Designing a helical minibinder against a Bifidobacterium VapC toxin

A surface that mixes nonpolar side chains with charged ones poses a double problem: a binder must cover the former without stranding the latter away from water or a partner. The site considered here, on a type II toxin-antitoxin system VapC family toxin from an unclassified Bifidobacterium, is such a surface. All structures are predicted, and every effect on binding comes from a calculated assessment of the interface rather than from an experiment.

The target sequence is MIILDTNVVSETFKEDPDSHVAQWLKKQQPSSLRLCSITVAELLYGLRLMPEGRKKRDLSILITRTLLKYNGRTLSFDAASANNYAAIASQRKRAGHNVSIFDTQIAGIAAANHCSIATRNTKDFEDSGLDIINPWEYEG

The starting binder, 65 residues long, is QHDADDDDRLILEEVVEEFREYLEESGDGDEDIRALVEYALEQLELLLEDDEFSERVRRFFARFQ

Predicted structure:
């Protein structure tokens, strides 16, 4: 199972999405993909900040379609996630990394659910103990 | 061979039906998600009435739906 980081999901909303990301997504079984509650929060927050207009209209449709597609496959930040968050955050801090709350919450969810993470920013999950996939580097 | 604009409209009309079906079948316990779907449905219906689909919308439904 693979959690899609916000930047992977957001790529699908672009007028010209990266072709490697599109090809990588097409190769995955839909049932193997997950969202997490952190990504849902980031998408909805971003939508609320947008000025009224055509772009907000379009993104409202696309985000809502995506959230419904992942209904029942969106993972929550629960107690098991929190335990893993603390372990990952402390390990990354001792290794000299900056600890982003949002990224570490995603990592905690992934660890608790035995998921890989798909992301553009693999360095944000360095030394997390997780399998990290960069769909922008997919070669077929 | 299909006209691309007719195919785009058909796909979006199917999405309208999926959103309506969700609203008919969902309970009050998902009030925040229901509000999102109600808003998106209204916007999608306006988009279909205007008959102007952005490249963003067309590309998403062609590739990622």
């Amino acid at each position: 199972m693979i959690i899609l980081d916000t930047n992977v999901v957001s790529e699908t909303f672009k007028e010209d999405p990266d072709s490697h990301v599109a090809q990588w997504l097409k190769k995955q079984q839909p049932s193997s993909l997950r969202l997490c509650s952190i990504t849902v929060a980031e998408l909805l927050y971003g939508l609320r900040l947008m000025p009224e207009g055509r772009k907000k209209r379009d993104l409202s449709i696309l985000i809502t379609r995506t959230l419904l597609k992942y209904n029942g496959r969106t993972l929550s930040f629960d107690a098991a996630s929190a335990n893993n968050y603390a372990a990952i955050a402390s390990q990354r801090k001792r290794a000299g990394h900056n600890v982003s709350i949002f990224d570490t919450q995603i990592a905690g969810i992934a660890a608790a659910n035995h998921c890989s993470i798909a992301t553009r920013n693999t360095k944000d999950f360095e030394d997390s103990g997780l399998d990290i996939i960069n769909p922008w580097e997919y070669e077929g | 061979q299909h006209d691309a604009d007719d195919d785009d409209r058909l796909i979006l009309e199917e999405v309208v039906e999926e959103f309506r079906e969700y609203l008919e079948e969902s309970g009050d316990g998902d009030e925040d998600i229901r509000a999102l779907v109600e808003y998106a449905l209204e916007q999608l219906e306006l988009l279909l009435e205007d008959d102007e689909f952005s490249e963003r919308v067309r590309r998403f439904f062609a590739r990622f739906q």

In the starting model, the binder's first two helices lie against the target helix running from R54 to K69, while its third also reaches the region around target F13 and E15. Each round alters the running best, initially this design, and substitutions are carried forward only if they improve on it. Residues belong to the binder unless marked as the target's.

Round 1 combines L47S and F61L, and the variant underperforms the starting design in silico. In helix 2, L47 only grazes target R54 and I61, and serine makes no lasting contact. In helix 3, F61 rests against target I61, L62 and R65, whereas leucine scarcely reaches the last of these. Reduced nonpolar contact is a plausible cause, although this round cannot separate the two substitutions.

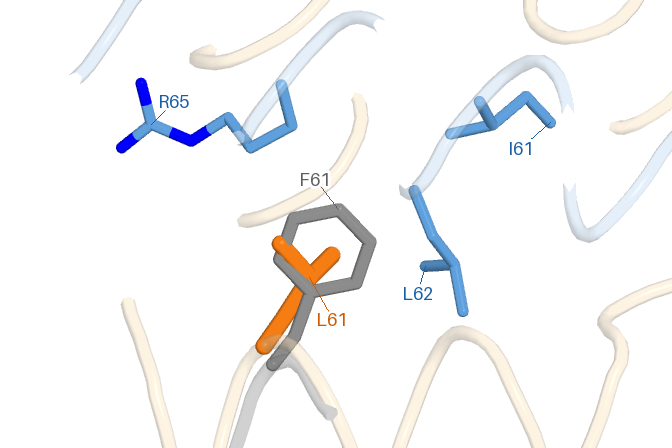
F61L beside target I61, L62 and R65, with the old side chain in gray, the new one in orange and target residues in blue. Only one of the repeated predictions is pictured each time, with dashes for its possible hydrogen bonds; a bond that most other predictions lack is treated as absent in the text.

Round 2 introduces S54N and R56N, leaving the design far less likely to bind, by the model. The loop residue S54 gives up its hydrogen bond to target D58. In helix 3, R56 forms a salt bridge with target E15, hydrogen-bonds to the backbone of target F13 and lies along target K55, L59 and L62. Asparagine keeps only a contact with target E15, probably because it lacks both reach and charge. New hydrogen bonds elsewhere do not offset the pair's cost.

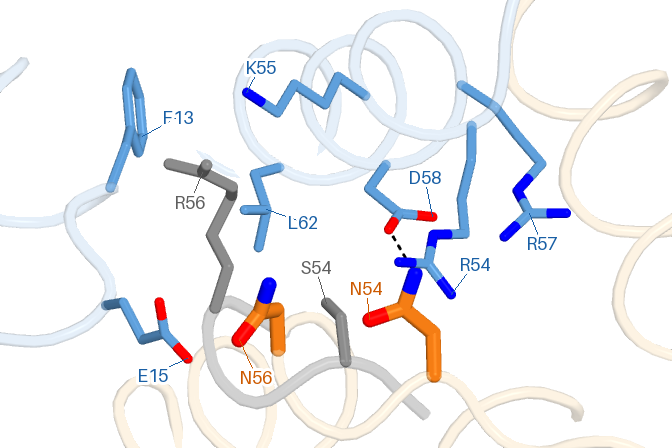
R56N and S54N, with target residues including F13, E15, R54 and D58.

In round 3, F60I underperforms in silico. This helix 3 phenylalanine touches target T12, F13, L62 and R65; isoleucine retains target F13 and L62 and adds K14, but loses the other two. R59 gains a salt bridge to target E15 and R63 gains hydrogen bonds to the target backbone, so the broad ring appears to be worth more than these polar additions.

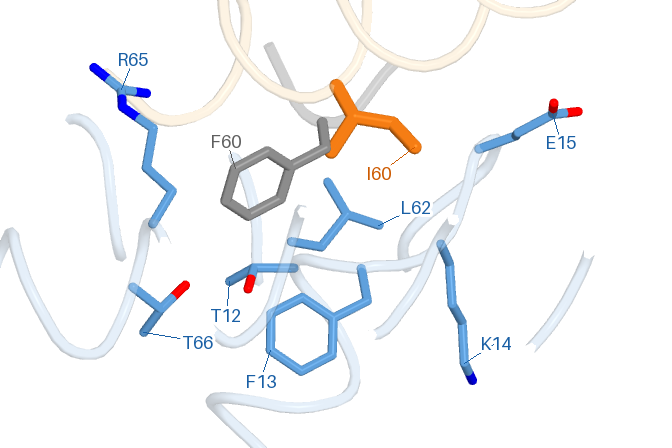
F60I among target T12, F13, K14, L62 and R65.

Round 4 tests F61L alone, and it underperforms in silico by a wide margin. Leucine still meets target R65 but no longer covers target I61 and L62, suggesting that it cannot fill the space of the ring. The penalty is larger than when L47S accompanies it, a difference the contacts do not explain.

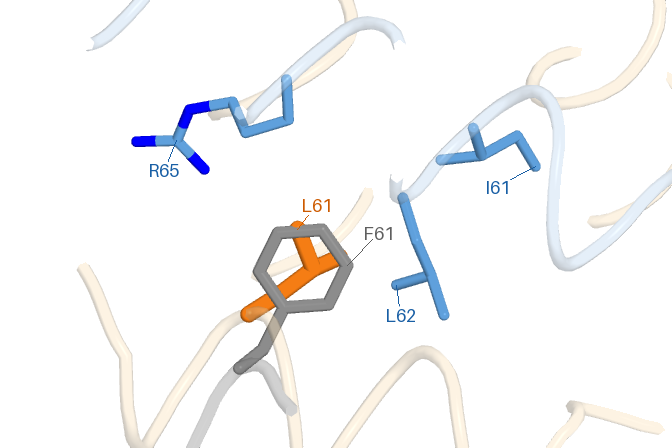
F61L as a single substitution, with target I61, L62 and R65.

With Y39E, round 5 gives a design much less likely to bind, by the model. The helix 2 tyrosine lies against target S60, but the glutamate variant cannot be placed reliably on the target. Losing the ring and bringing a negative charge near target E52 are both possible causes.

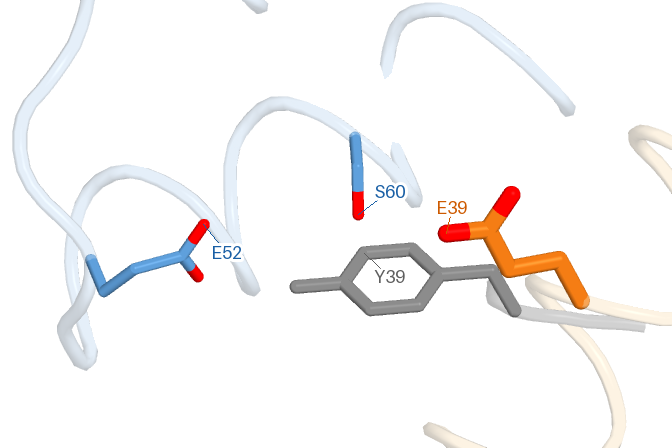
Y39E near target E52 and S60.

Round 6 makes Y39F at the same position and underperforms in silico, though less severely. Phenylalanine preserves the contact with target S60, so no lost interaction accounts for the decline. Taken together, the two variants suggest that both the ring and its hydroxyl contribute.

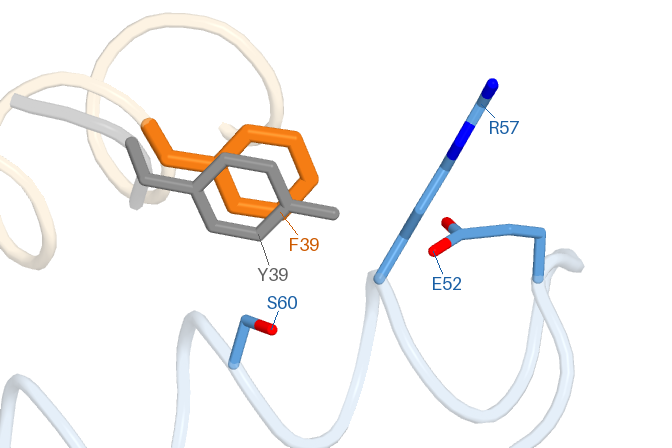
Y39F with target E52, R57 and S60.

Round 7 pairs L36T with Q43F, and by the model binding becomes far less likely. In the running best, these helix 2 residues touch the target at separate points: L36 at target L44, and Q43 at target R57 and I61. The variant has no dependable bound arrangement. Either a polar group at the nonpolar contact or a bulky ring in place of the amide could be responsible.

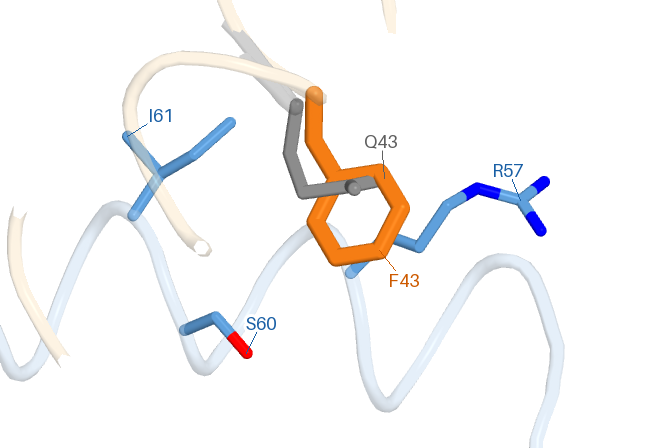
Q43F beside target R57, S60 and I61.

The V15W substitution of round 8 underperforms in silico. Valine in helix 1 only brushes target R65, while tryptophan spreads over target I61, L62 and R65. Meanwhile F61 loses target I61, F60 loses target R65, and R59 loses its hydrogen bond to the backbone of target E15. The large indole seems to compete for a surface that helix 3 already occupies.

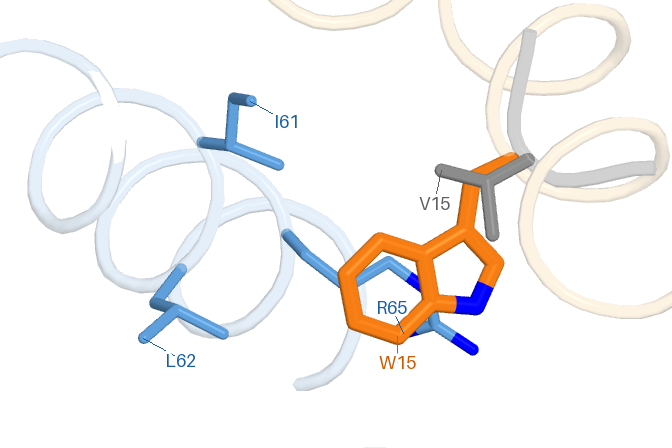
V15W with target I61, L62 and R65.

In round 9, R56Y makes the design less likely to bind, by the model. Tyrosine preserves the hydrogen bond to the backbone of target F13 and contacts target E15, D58 and L62, but it cannot form the salt bridge. Its length and hydrogen-bond donor apparently replace only part of what arginine provides.

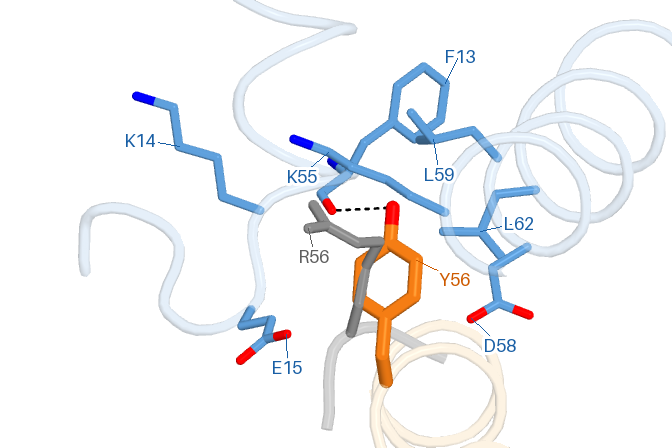
R56Y surrounded by target residues including F13, E15, D58 and L62.

Round 10 brings F61Q, which underperforms heavily in silico. Glutamine finds no stable contact where the ring covered target I61, L62 and R65. The binder also shifts, breaking the hydrogen bonds from S54 to target D58 and from R56 to target F13. As with leucine, the result suggests that the ring helps seat helix 3.

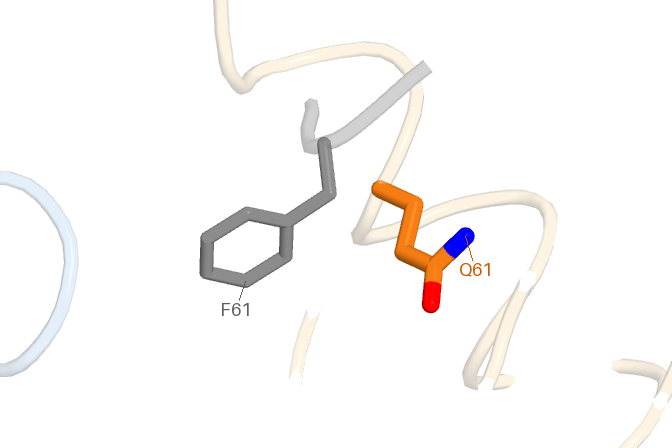
F61Q, with the old binder laid onto the new pose and no target residue near enough to draw.

Round 11 makes I33R, which outperforms the starting design in silico and becomes the running best. Isoleucine in helix 2 lies just within reach of target L68, and arginine only skims target L67 and L68. A charged side chain may suit this edge position because it is readily hydrated, but the contacts themselves do not explain the gain.

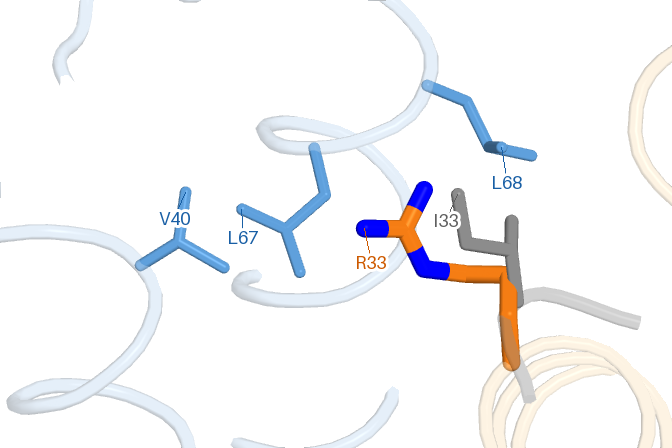
I33R near target V40, L67 and L68.

In round 12, V37I is added to the design carrying R33, and the result is far less likely to bind, by the model. Valine in helix 2 fits against target T64 and L68. Isoleucine holds neither contact, the binder moves, and the backbone hydrogen bond from binder E52 to target R54 disappears. Such a response to one extra methylene group suggests a tightly confined position.

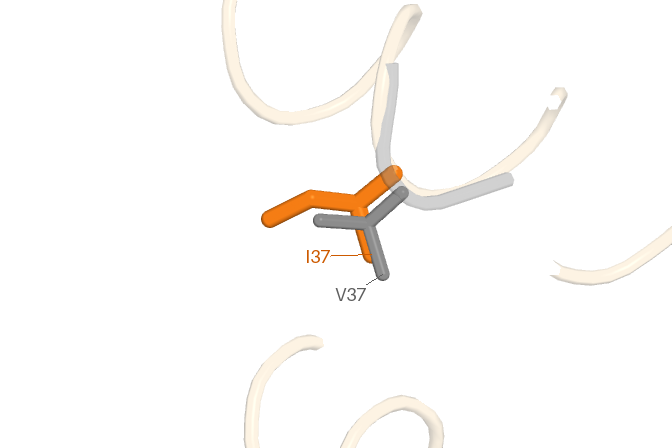
V37I, with the old binder superimposed on the new pose and no target residue within drawing distance.

Round 13 combines F19L and R59L, and the pair greatly underperforms the running best in silico. F19 in helix 1 covers target T64, R65 and L68, while R59 in helix 3 hydrogen-bonds to the backbone of target E15. Leucine offers less surface than the ring and no side-chain donor. The variant's placement is too uncertain to show which loss matters more.

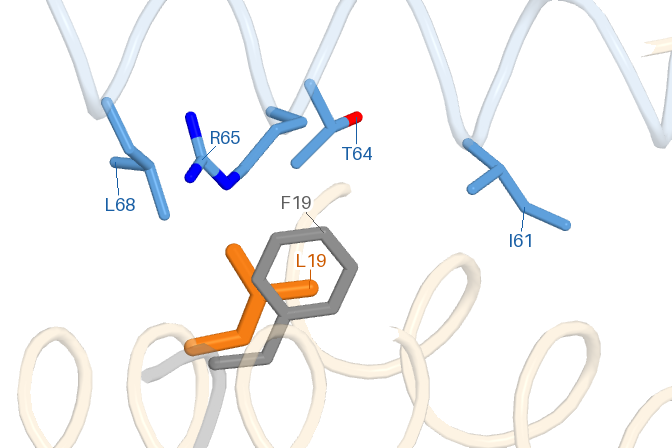
F19L, with the variant laid onto the earlier pose beside target I61, T64, R65 and L68.

R33H and F64M together, in round 14, make binding much less likely by the model. F64, at the end of helix 3, nestles among target T12, P17, A22 and L25, whereas methionine leaves this patch and touches target K69. Histidine remains at the fringe near target L68, and R56 loses its salt bridge. Vacating the largely nonpolar patch is a likely cost, but the favorable R33 is removed at the same time.

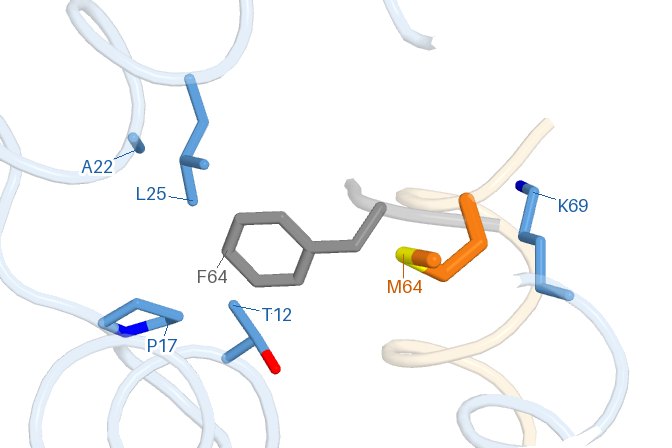
F64M with target T12, P17, A22, L25 and K69.

Round 15 tests F60T, which underperforms in silico. Threonine keeps the contact with target L62 and hydrogen-bonds to the backbone of target T12, but gives up the ring's packing against target T12 and F13. As with isoleucine, an added polar interaction seems insufficient to replace aromatic surface.

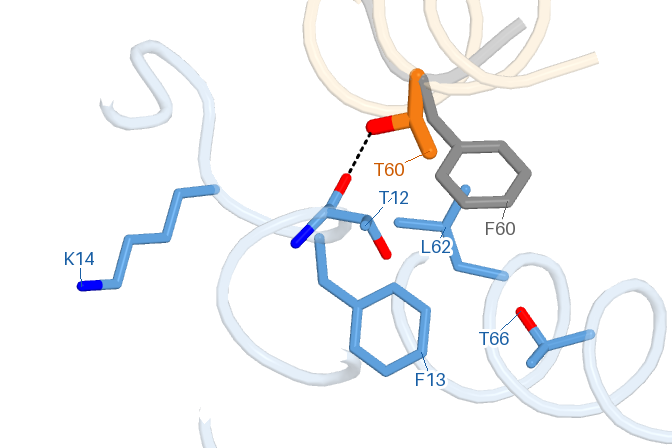
F60T among target T12, F13, K14, L62 and T66.

In round 16, Q43N yields a design more likely to bind, by the model, and it joins I33R in the running best. Asparagine maintains the contacts with target R57 and I61 and adds a hydrogen bond to target S60. Shortening the side chain probably places the same amide group at a better distance from the serine.

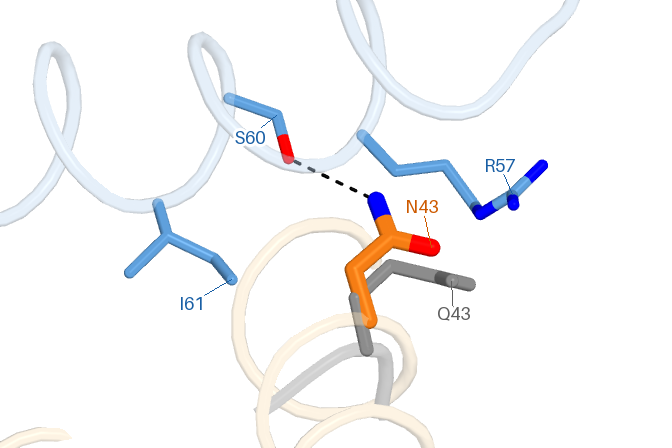
Q43N beside target R57, S60 and I61.

Round 17 introduces E52K with R56L and underperforms sharply in silico. Binder E52, in the loop before helix 3, makes only glancing contact with target R54, while R56 holds target F13 and E15. No reliable complex emerges for the variant. Since leucine can reproduce neither the hydrogen bond nor the salt bridge, R56L is the likelier cause, though it is not isolated here.

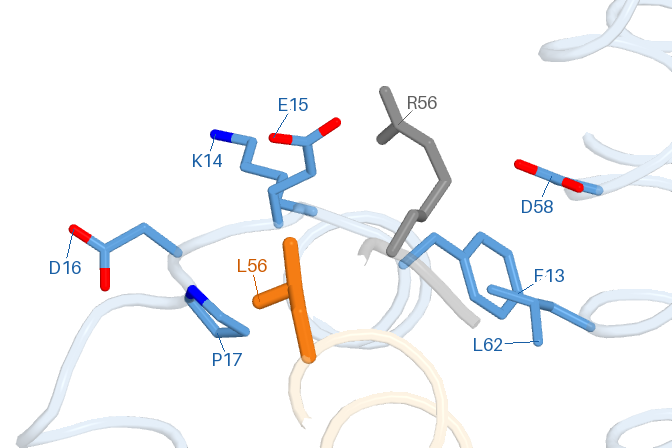
R56L, with the variant laid onto the earlier pose near target F13, E15, D58 and L62.

After N43D in round 18, the design is far less likely to bind, by the model. Aspartate is about the size of the asparagine that sits against target R57, S60 and I61, yet the binder can no longer be positioned with confidence. The site seems to need a neutral hydrogen-bond donor, and nearby target E52 may repel a carboxylate despite the adjacent arginine.

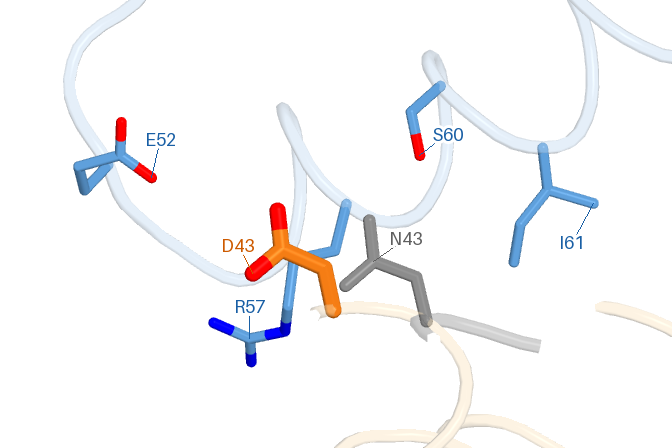
N43D, with the variant laid onto the earlier pose beside target E52, R57, S60 and I61.

Round 19 combines L44A with E52K; the variant outperforms the running best in silico, and both substitutions are kept. Alanine in helix 2 still touches target I61, and K52 makes a backbone hydrogen bond to target R54 where glutamate had only a marginal contact. That bond does not require lysine, and F61 loses its packing against target I61, L62 and R65, so the contacts explain the gain poorly. Neither substitution can take sole credit, but the tolerance of K52 strengthens the case against R56L in round 17.

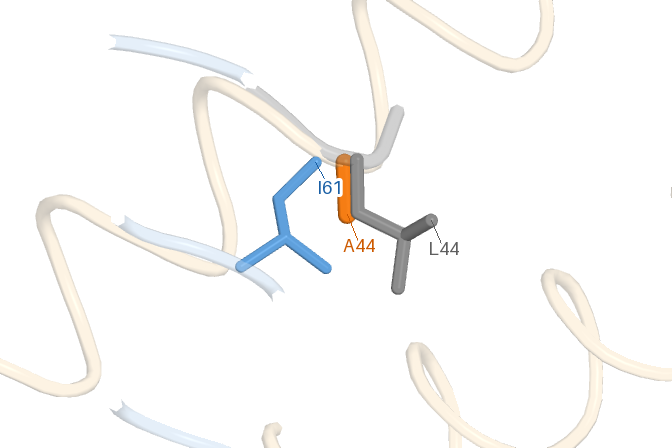
L44A next to target I61.

The best design overall thus carries I33R, Q43N, L44A and E52K. It far outperforms the starting design in silico, and its interface is predicted with confidence.

Its sequence is QHDADDDDRLILEEVVEEFREYLEESGDGDEDRRALVEYALENAELLLEDDKFSERVRRFFARFQ

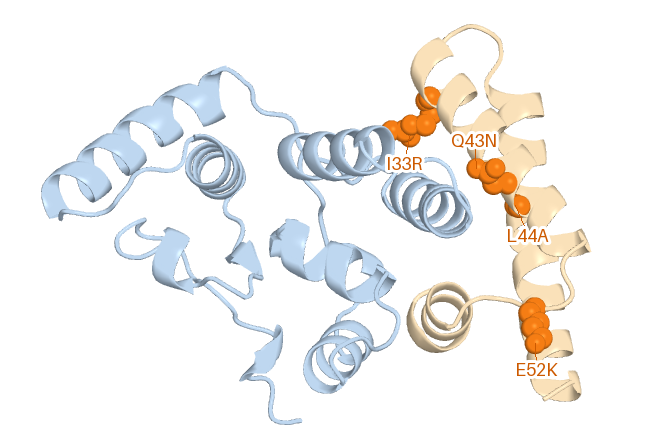
The whole final complex, with the target in pale blue, the binder in pale orange and side chains that differ from the start as orange spheres.

For this target, the predictions favor aromatic packing supported by well-placed polar groups. Helix 3 does best with arginine at 56, reaching target E15 and the F13 backbone, and phenylalanine at 60, against target T12, F13 and L62. Phenylalanine is also preferred at 61 wherever tested, although its lost contacts in the final model hint at a partly structural role. Helix 2 favors a compact valine at 37, tyrosine at 39 and a short, neutral amide at 43 beside target S60, with arginine at the peripheral position 33. Support for F19, L36, S54, R59 and F64, as for A44 and K52, comes only from paired substitutions. The predictions argue against trading the rings for smaller or polar side chains, replacing R56, placing acids at 39 or 43, and adding bulk at 15 or 37.